The target is region 4 of Sigma-70 from Blautia, and the binder is a nanobody.

Target sequence: MPHGSGGGDLSGYAARMDELERKIIKARYKRIQILKEIRDHIERMEDENEKDVLVYRYIRNMKWEDIAVKMNYRRQHVLRIHGKALINFKM

Starting nanobody sequence: QVQLQESGGGLVQPGGSLRLSCAASGDVSSISSMGWYRQSPGKQRELVATITSGGTTNHVYSVKGRFTISRENAKNAWYLQMNSLKPEDTGVYYCHADLRSLYESWGQGTQVTVSS

Here is the predicted structure of the unmutated complex.
Amino acid sequence: MPHGSGGGDLSGYAARMDELERKIIKARYKRIQILKEIRDHIERMEDENEKDVLVYRYIRNMKWEDIAVKMNYRRQHVLRIHGKALINFKM
Amino acid sequence: QVQLQESGGGLVQPGGSLRLSCAASGDVSSISSMGWYRQSPGKQRELVATITSGGTTNHVYSVKGRFTISRENAKNAWYLQMNSLKPEDTGVYYCHADLRSLYESWGQGTQVTVSS
Repeated sequence: MPHGSGGGDLSGYAARMDELERKIIKARYKRIQILKEIRDHIERMEDENEKDVLVYRYIRNMKWEDIAVKMNYRRQHVLRIHGKALINFKM
Repeated sequence: QVQLQESGGGLVQPGGSLRLSCAASGDVSSISSMGWYRQSPGKQRELVATITSGGTTNHVYSVKGRFTISRENAKNAWYLQMNSLKPEDTGVYYCHADLRSLYESWGQGTQVTVSS
């Protein structure tokens, strides 16, 4: 990102702010589309526990300890499901 | 679409109790489980408790024995009974729903403040 110094041109500042806003919106849109594609692929998986672990971890950004509580499993068992889920995730 | 509305937050002394309520509206049949999360200032939002459509409940260790999640099917309402409150329980409490098709919905949050 270029840096202006001194008392910058107001029209130049406004143009840079508009460009930055457009880039942020485009990046957010791309993230939404990628997450939708990942969710759709997870939904096609067969095992419900594997789907849940992937959604909780990568879509919802939950900590492993919280996933374990939510699923009523020990943390180690969740990690075992996660390993299987990564193998079975077909992208 | 599911909309969630929390109520029941407030200011309470240590050792006191509060009951949070969550009312669900919209496509409530799509809810597969409900939960409560909380966020203390400067910290990440964390799980507190969950309840499945079958009635199975789970609570994180820090609230076991003190908090109880429950459901009232006739009202499409969920509750968090919070007893023996401590200052570290202070935060914004959010109602959360897991939906079929792997989506989720959040309430707006209700403030719980535990101070002497």

Residues are numbered sequentially along each chain shown, not by an antibody numbering scheme. Both the structures and the outcomes are computed, not measured: each effect was judged by comparing how favorable the interface looked to a structure prediction model before and after the change.

The first trial made the replacement Y103N in CDR3, the nanobody's third binding loop. The variant was less likely to bind, by the model, and the starting design remained the current lead. Y103 had rested against the target's R39, while its backbone hydrogen-bonded to the target's R60. With N103, the model no longer placed the complex with confidence, so no new contacts can be read. Asparagine is smaller than tyrosine and has no ring, so it probably offered R39 less surface.

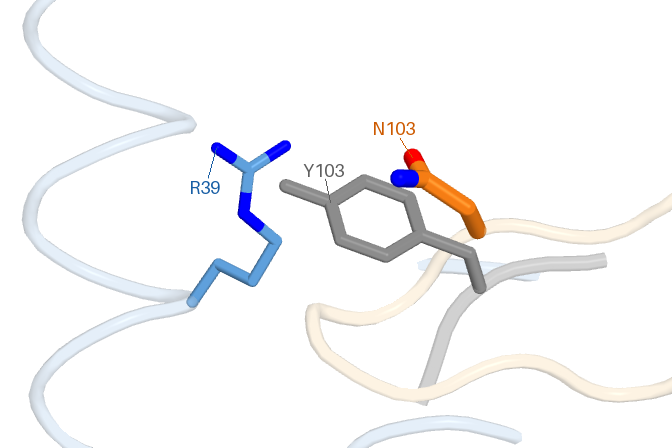
Close-up of Y103N, with the old side chain in gray, the new one in orange and the target's R39 in blue. Only one of the repeated predictions is pictured each time, with dashes for its possible hydrogen bonds; the discussion ignores those that don't recur across predictions.

The second trial was S101K, also in CDR3. Predicted affinity was far higher, and K101 was carried forward in the new current lead. S101 had sat loosely near the target's R39 and E43, and K101 did much the same, though a positive charge near acidic E43 may have helped. Elsewhere, the binder's E46 formed a salt bridge with the target's K63, and the backbone of L102 gained a hydrogen bond to R60. The direct contacts of K101 alone do not account for so large a gain.

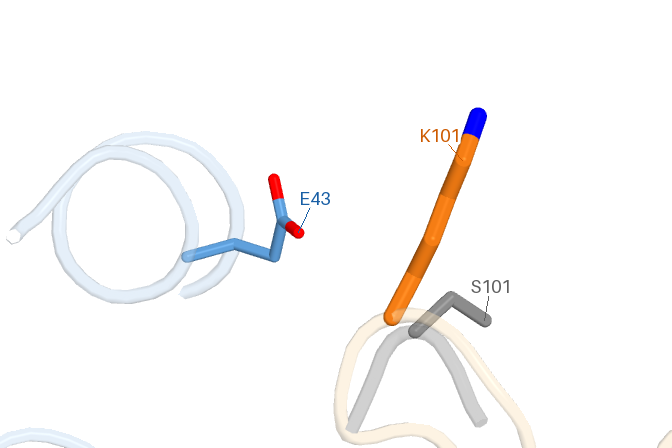
Close-up of S101K beside the target's E43.

Next came a double replacement in CDR3, D98E with L102W. The pair was far less likely to bind, by the model, and neither was kept. D98 had formed salt bridges with the target's R60 and K70, and E98 retained both. L102 had nestled among R39, I42, E43 and V55; W102 touched the same four and hydrogen-bonded to E43, but the backbone bond to R60 was gone. K101 even gained salt bridges with the target's E48 and D52. The contacts therefore do not explain the large drop. Tryptophan's extra bulk may have suited this site poorly, but the trial cannot separate the two changes.

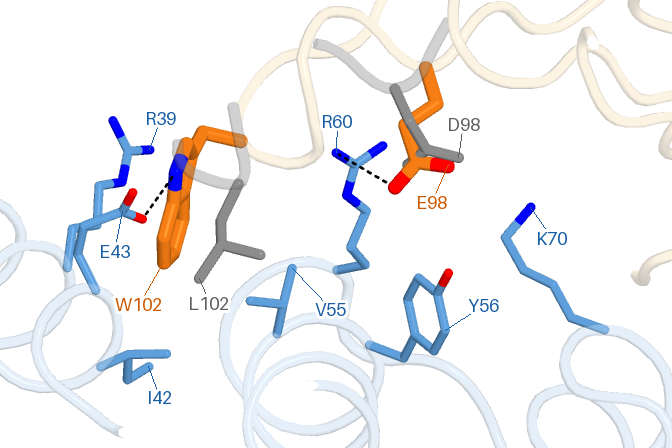
Close-up of D98E and L102W, with the target's R39, I42, E43, V55, Y56, R60 and K70.

The fourth trial combined G54S in CDR2, the second binding loop, with L102G in CDR3. Predicted affinity was far lower, and the current lead stood. Position 54 had no steady contact with the target before or after. At position 102, the leucine side chain's contacts with R39, I42, E43 and V55 disappeared, leaving G102 a backbone hydrogen bond to R39. The binder's L47 also lost its hold on D66, and E46 its salt bridge with K63, despite new K101 contacts with R39 and D40. Loss of leucine's greasy surface is a likely contributor, though the pair was not tested apart.

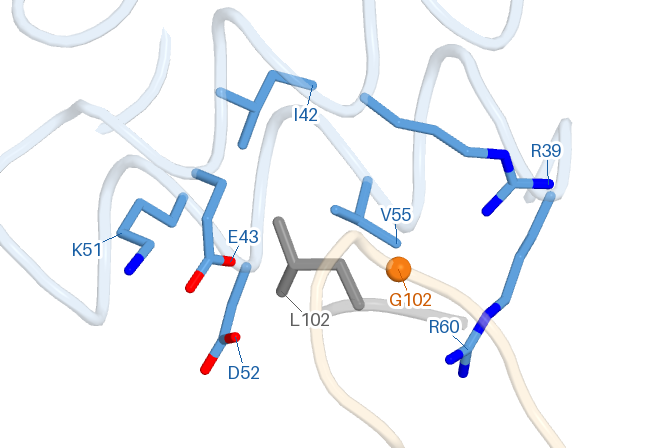
Close-up of L102G, with the target's R39, I42, E43, K51, D52, V55 and R60.

In the fifth trial, H59D in CDR2 was paired with D98Y in CDR3. This variant was far less likely to bind, by the model, and was set aside. H59 had only brushed the target's V69, whereas D98 had bridged to both R60 and K70. The model gave no dependable placement for the new complex. Tyrosine carries no negative charge to offer those two basic residues, which probably hurt, but H59D may have contributed too.

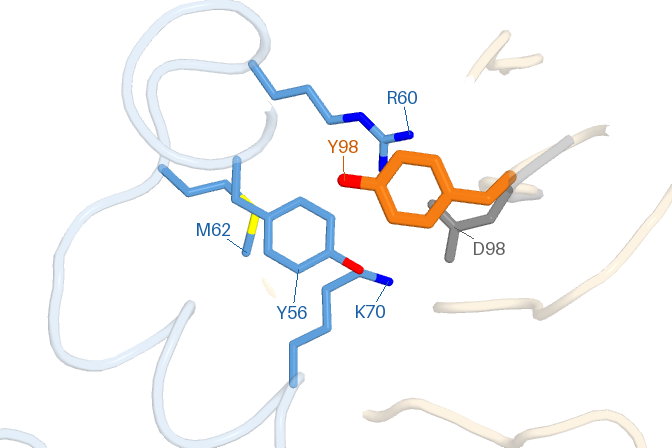
Close-up of D98Y laid onto the earlier design's pose, with the target's Y56, R60, M62 and K70.

The sixth trial returned to position 103 with Y103H. Predicted affinity was essentially unchanged, so the current lead kept its tyrosine. H103 still lay against the target's R39, and its backbone still hydrogen-bonded to R60. The neighboring L102 lost its own backbone bond to R60, with no clear effect on the outcome. Histidine, like tyrosine, has an aromatic ring, which may be why it could take over the contact with R39.

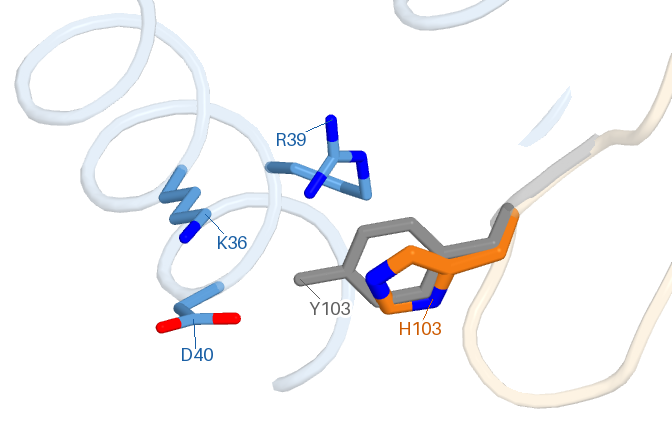
Close-up of Y103H near the target's K36, R39 and D40.

The seventh trial was N58S in CDR2. The variant was about as likely to bind as the current lead, by the model, and N58 stayed. N58 had rested on the target's V69; S58 did so too, and its side chain added a hydrogen bond to V69's backbone. Both residues are small and polar, which probably explains why the exchange was tolerated, although the extra bond brought no visible benefit.

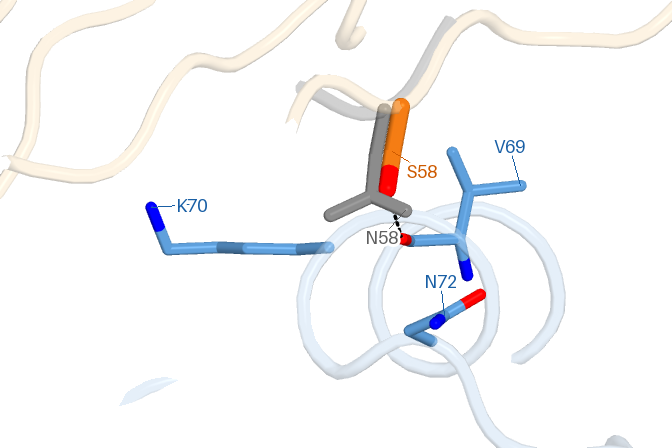
Close-up of N58S beside the target's V69, K70 and N72.

The eighth trial, T50N, changed another CDR2 residue. Predicted affinity was higher, and N50 joined K101 in the new current lead. T50 had made only slight contact with the target's K70. N50 lay firmly against K70, and its side chain hydrogen-bonded to K70's backbone; nearby, the side chain of N58 gained a hydrogen bond to V69's backbone. Asparagine's polar amide, longer than threonine's hydroxyl group, likely made the new contact possible.

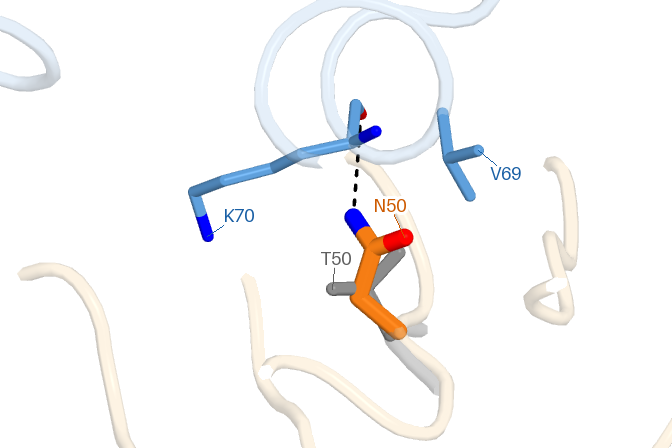
Close-up of T50N beside the target's V69 and K70.

In the ninth trial, S33P altered CDR1, the first binding loop. The variant was far less likely to bind, by the model, and S33 was retained. S33 had touched the target's K70 only lightly, so the loss of that contact hardly accounts for the size of the drop. With P33, the complex could not be placed reliably. Proline is rigid, and it may have disturbed the loop, though the contacts cannot confirm this.

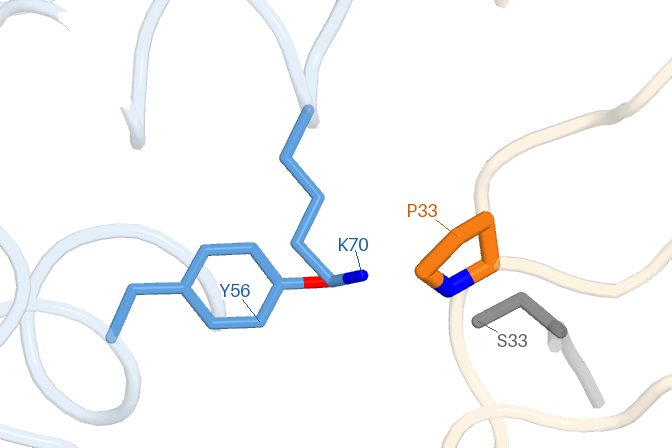
Close-up of S33P, with the target's Y56 and K70.

The tenth trial joined S33N in CDR1 to Y103H in CDR3. Predicted affinity was higher, and both replacements entered the new current lead. N33 stayed only lightly in touch with the target's K70, as S33 had been. H103 kept its contact with R39 and its backbone bond to R60, and its side chain also hydrogen-bonded to R39. Elsewhere, the binder's Y37 gained a hydrogen bond to K70, and D98 gained one to Y56. These added polar contacts may underlie the gain. Y103H alone had changed little on an earlier lead, but that does not prove that S33N supplied the benefit here.

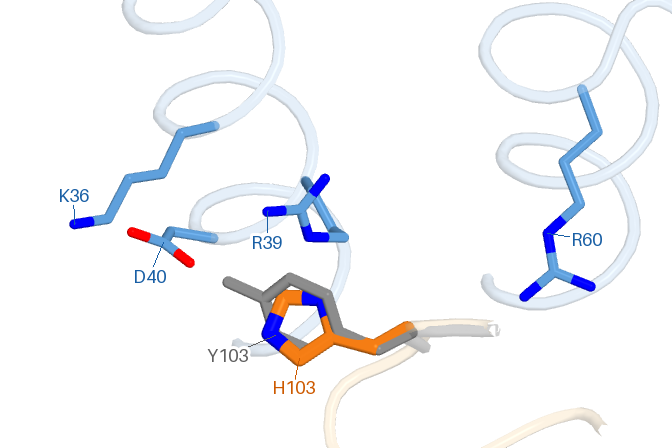
Close-up of Y103H in the S33N and Y103H pair, with the target's K36, R39, D40 and R60.

The eleventh trial was H103G. The variant was far less likely to bind, by the model, and the current lead kept H103. That histidine had both rested on and hydrogen-bonded to the target's R39, while its backbone held R60. The model found no trustworthy arrangement for G103. Glycine has no side chain with which to meet R39, a probable reason for the loss.

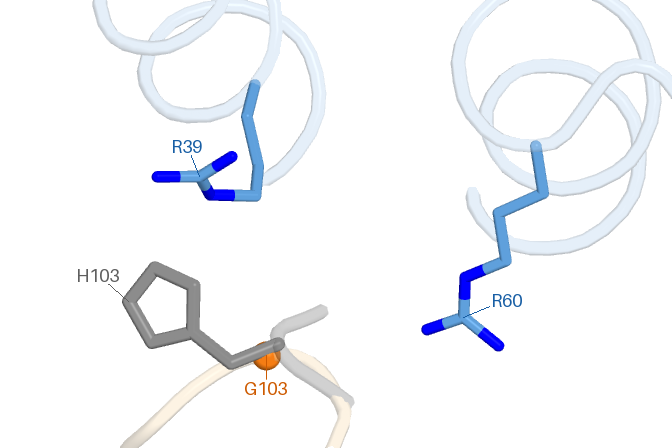
Close-up of H103G laid onto the earlier design's pose, with the target's R39 and R60.

The twelfth trial placed a large aromatic residue in CDR2: N58Y. Predicted affinity was far lower, and N58 remained. In the current lead, N58's side chain hydrogen-bonded to the backbones of V69 and K70 and touched V69 and N72 on the target. Y58 kept only the contact with V69. N50 lost its bond and contact with K70, and L47 also came away from K70. New contacts from N33 and H96 to K70 did not compensate. Tyrosine was probably too bulky for a place where small polar residues had been accepted.

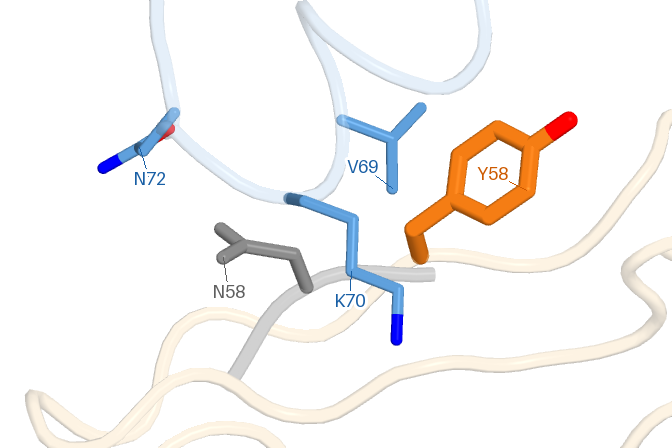
Close-up of N58Y, with the target's V69, K70 and N72.

The thirteenth trial coupled N58F in CDR2 with D98L in CDR3. The double variant was far less likely to bind, by the model, and was not carried forward. N58 had supplied the polar contacts with V69 and K70, while D98 had hydrogen-bonded to Y56 and formed salt bridges with R60 and K70. No reliable complex was predicted for the variant. Phenylalanine and leucine cannot replace those side-chain polar contacts, which may explain the drop, but the share due to each remains unknown.

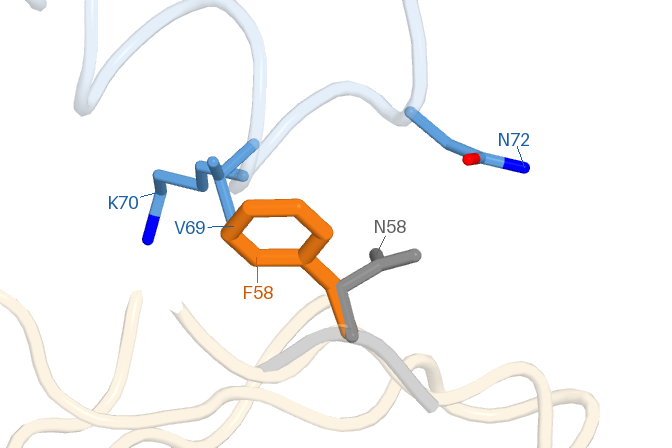
Close-up of N58F laid onto the earlier design's pose, with the target's V69, K70 and N72.

In the fourteenth trial, N33H changed CDR1. Predicted affinity was lower, so N33 stayed. H33 touched the target's K70 as lightly as N33 had. The differences lay elsewhere: Y37 lost its hydrogen bond to K70, D98 its bond to Y56, and H103 its side-chain bond to R39. Histidine's larger ring may have unsettled this network, though its own contact does not show how.

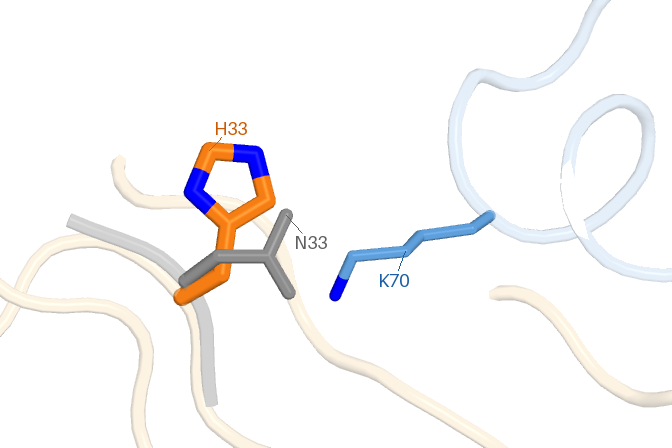
Close-up of N33H beside the target's K70.

The fifteenth trial tested L102P in CDR3, this time as a single change. The variant was far less likely to bind, by the model, and L102 was kept. L102 had reached R39, I42, E43, K51 and V55 on the target; P102 kept R39, E43 and V55, along with the backbone bond to R60, but lost I42 and K51. K101 also lost its contact with E43, and H103 its side-chain contacts with R39. Proline's smaller, more rigid side chain probably filled the site less well.

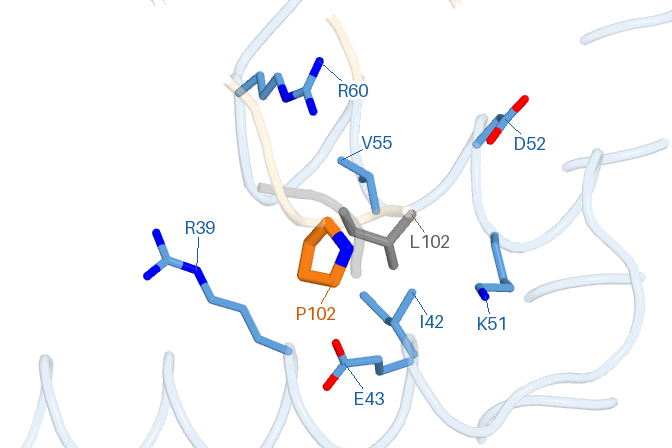
Close-up of L102P, with the target's R39, I42, E43, K51, D52, V55 and R60.

The sixteenth trial was H103S. Predicted affinity was lower, and H103 remained in the current lead. S103 kept the backbone hydrogen bond to R60 but lost both side-chain interactions with the target's R39. Serine is polar but short, which likely left it unable to replace histidine's contact there.

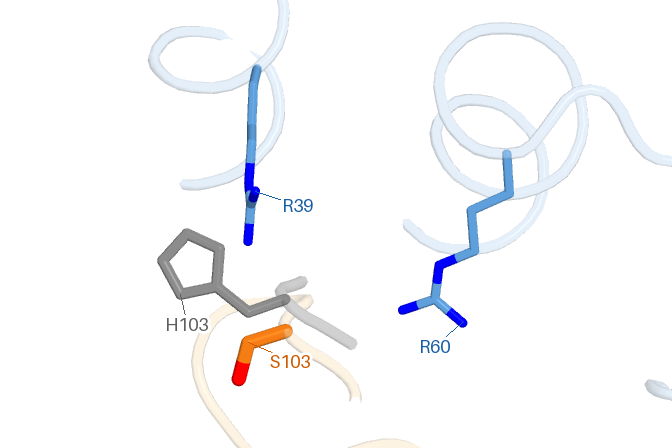
Close-up of H103S, with the target's R39 and R60.

The seventeenth trial was H103R. The variant was about as likely to bind as the current lead, by the model, so H103 was not replaced. R103 kept the backbone bond to R60 but lost histidine's contacts with R39 and brought a like positive charge close to it. That should be unfavorable, yet no clear penalty appeared. Arginine's length may have compensated in some way, but the listed contacts do not show how.

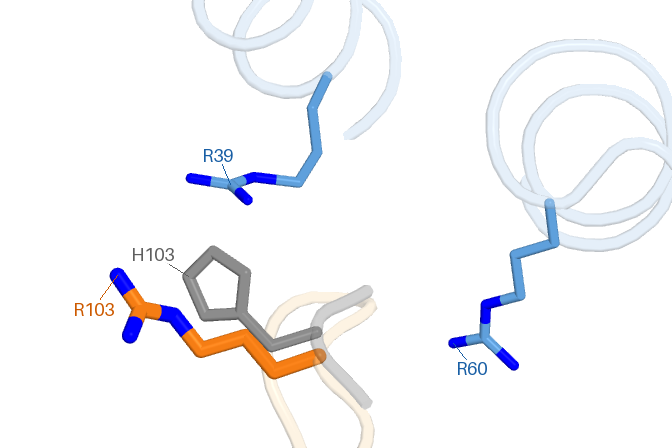
Close-up of H103R, with the target's R39 and R60.

The overall best design was therefore the one carrying S33N, T50N, S101K and Y103H, with a predicted affinity far higher than the starting nanobody's.

Final nanobody sequence: QVQLQESGGGLVQPGGSLRLSCAASGDVSSISNMGWYRQSPGKQRELVANITSGGTTNHVYSVKGRFTISRENAKNAWYLQMNSLKPEDTGVYYCHADLRKLHESWGQGTQVTVSS

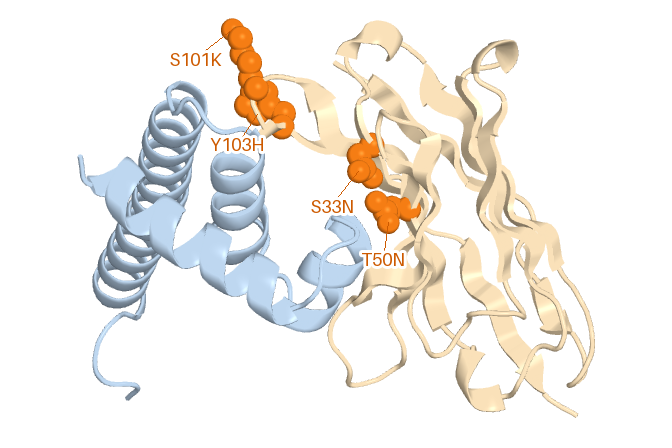
The whole final complex, with the target in pale blue, the nanobody in pale orange and the side chains that differ from the start as orange spheres.

Taken together, the predictions favor a binder that meets this target with a greasy anchor ringed by polar and charged contacts. Position 102 carries the anchor: leucine reaches the target's R39, I42, E43, K51 and V55. Proline there was strongly disfavored on its own, while glycine and tryptophan fared badly only in combinations. Beside it, lysine at 101 was strongly favored, plausibly because E43 is acidic.

Position 103 wants a side chain of some size near R39. Tyrosine, histidine and arginine were roughly interchangeable when tested singly, whereas asparagine, serine and especially glycine were disfavored. At position 98, aspartate pairs with the target's basic R60 and K70. Keeping it is sensible, but every change there came with another, so its importance is not isolated.

Along V69, K70 and N72, small polar side chains are favored. Asparagine at 50 improved the prediction, and asparagine or serine served at 58, where tyrosine was strongly disfavored. At position 33, asparagine was favored over histidine and belonged to a successful pair, while proline is best avoided. The framework residues L47 and V60 also line this side of the interface, at D66, V69 and K70 and at V69 respectively, but neither was varied, so the case for keeping them rests on their contacts alone.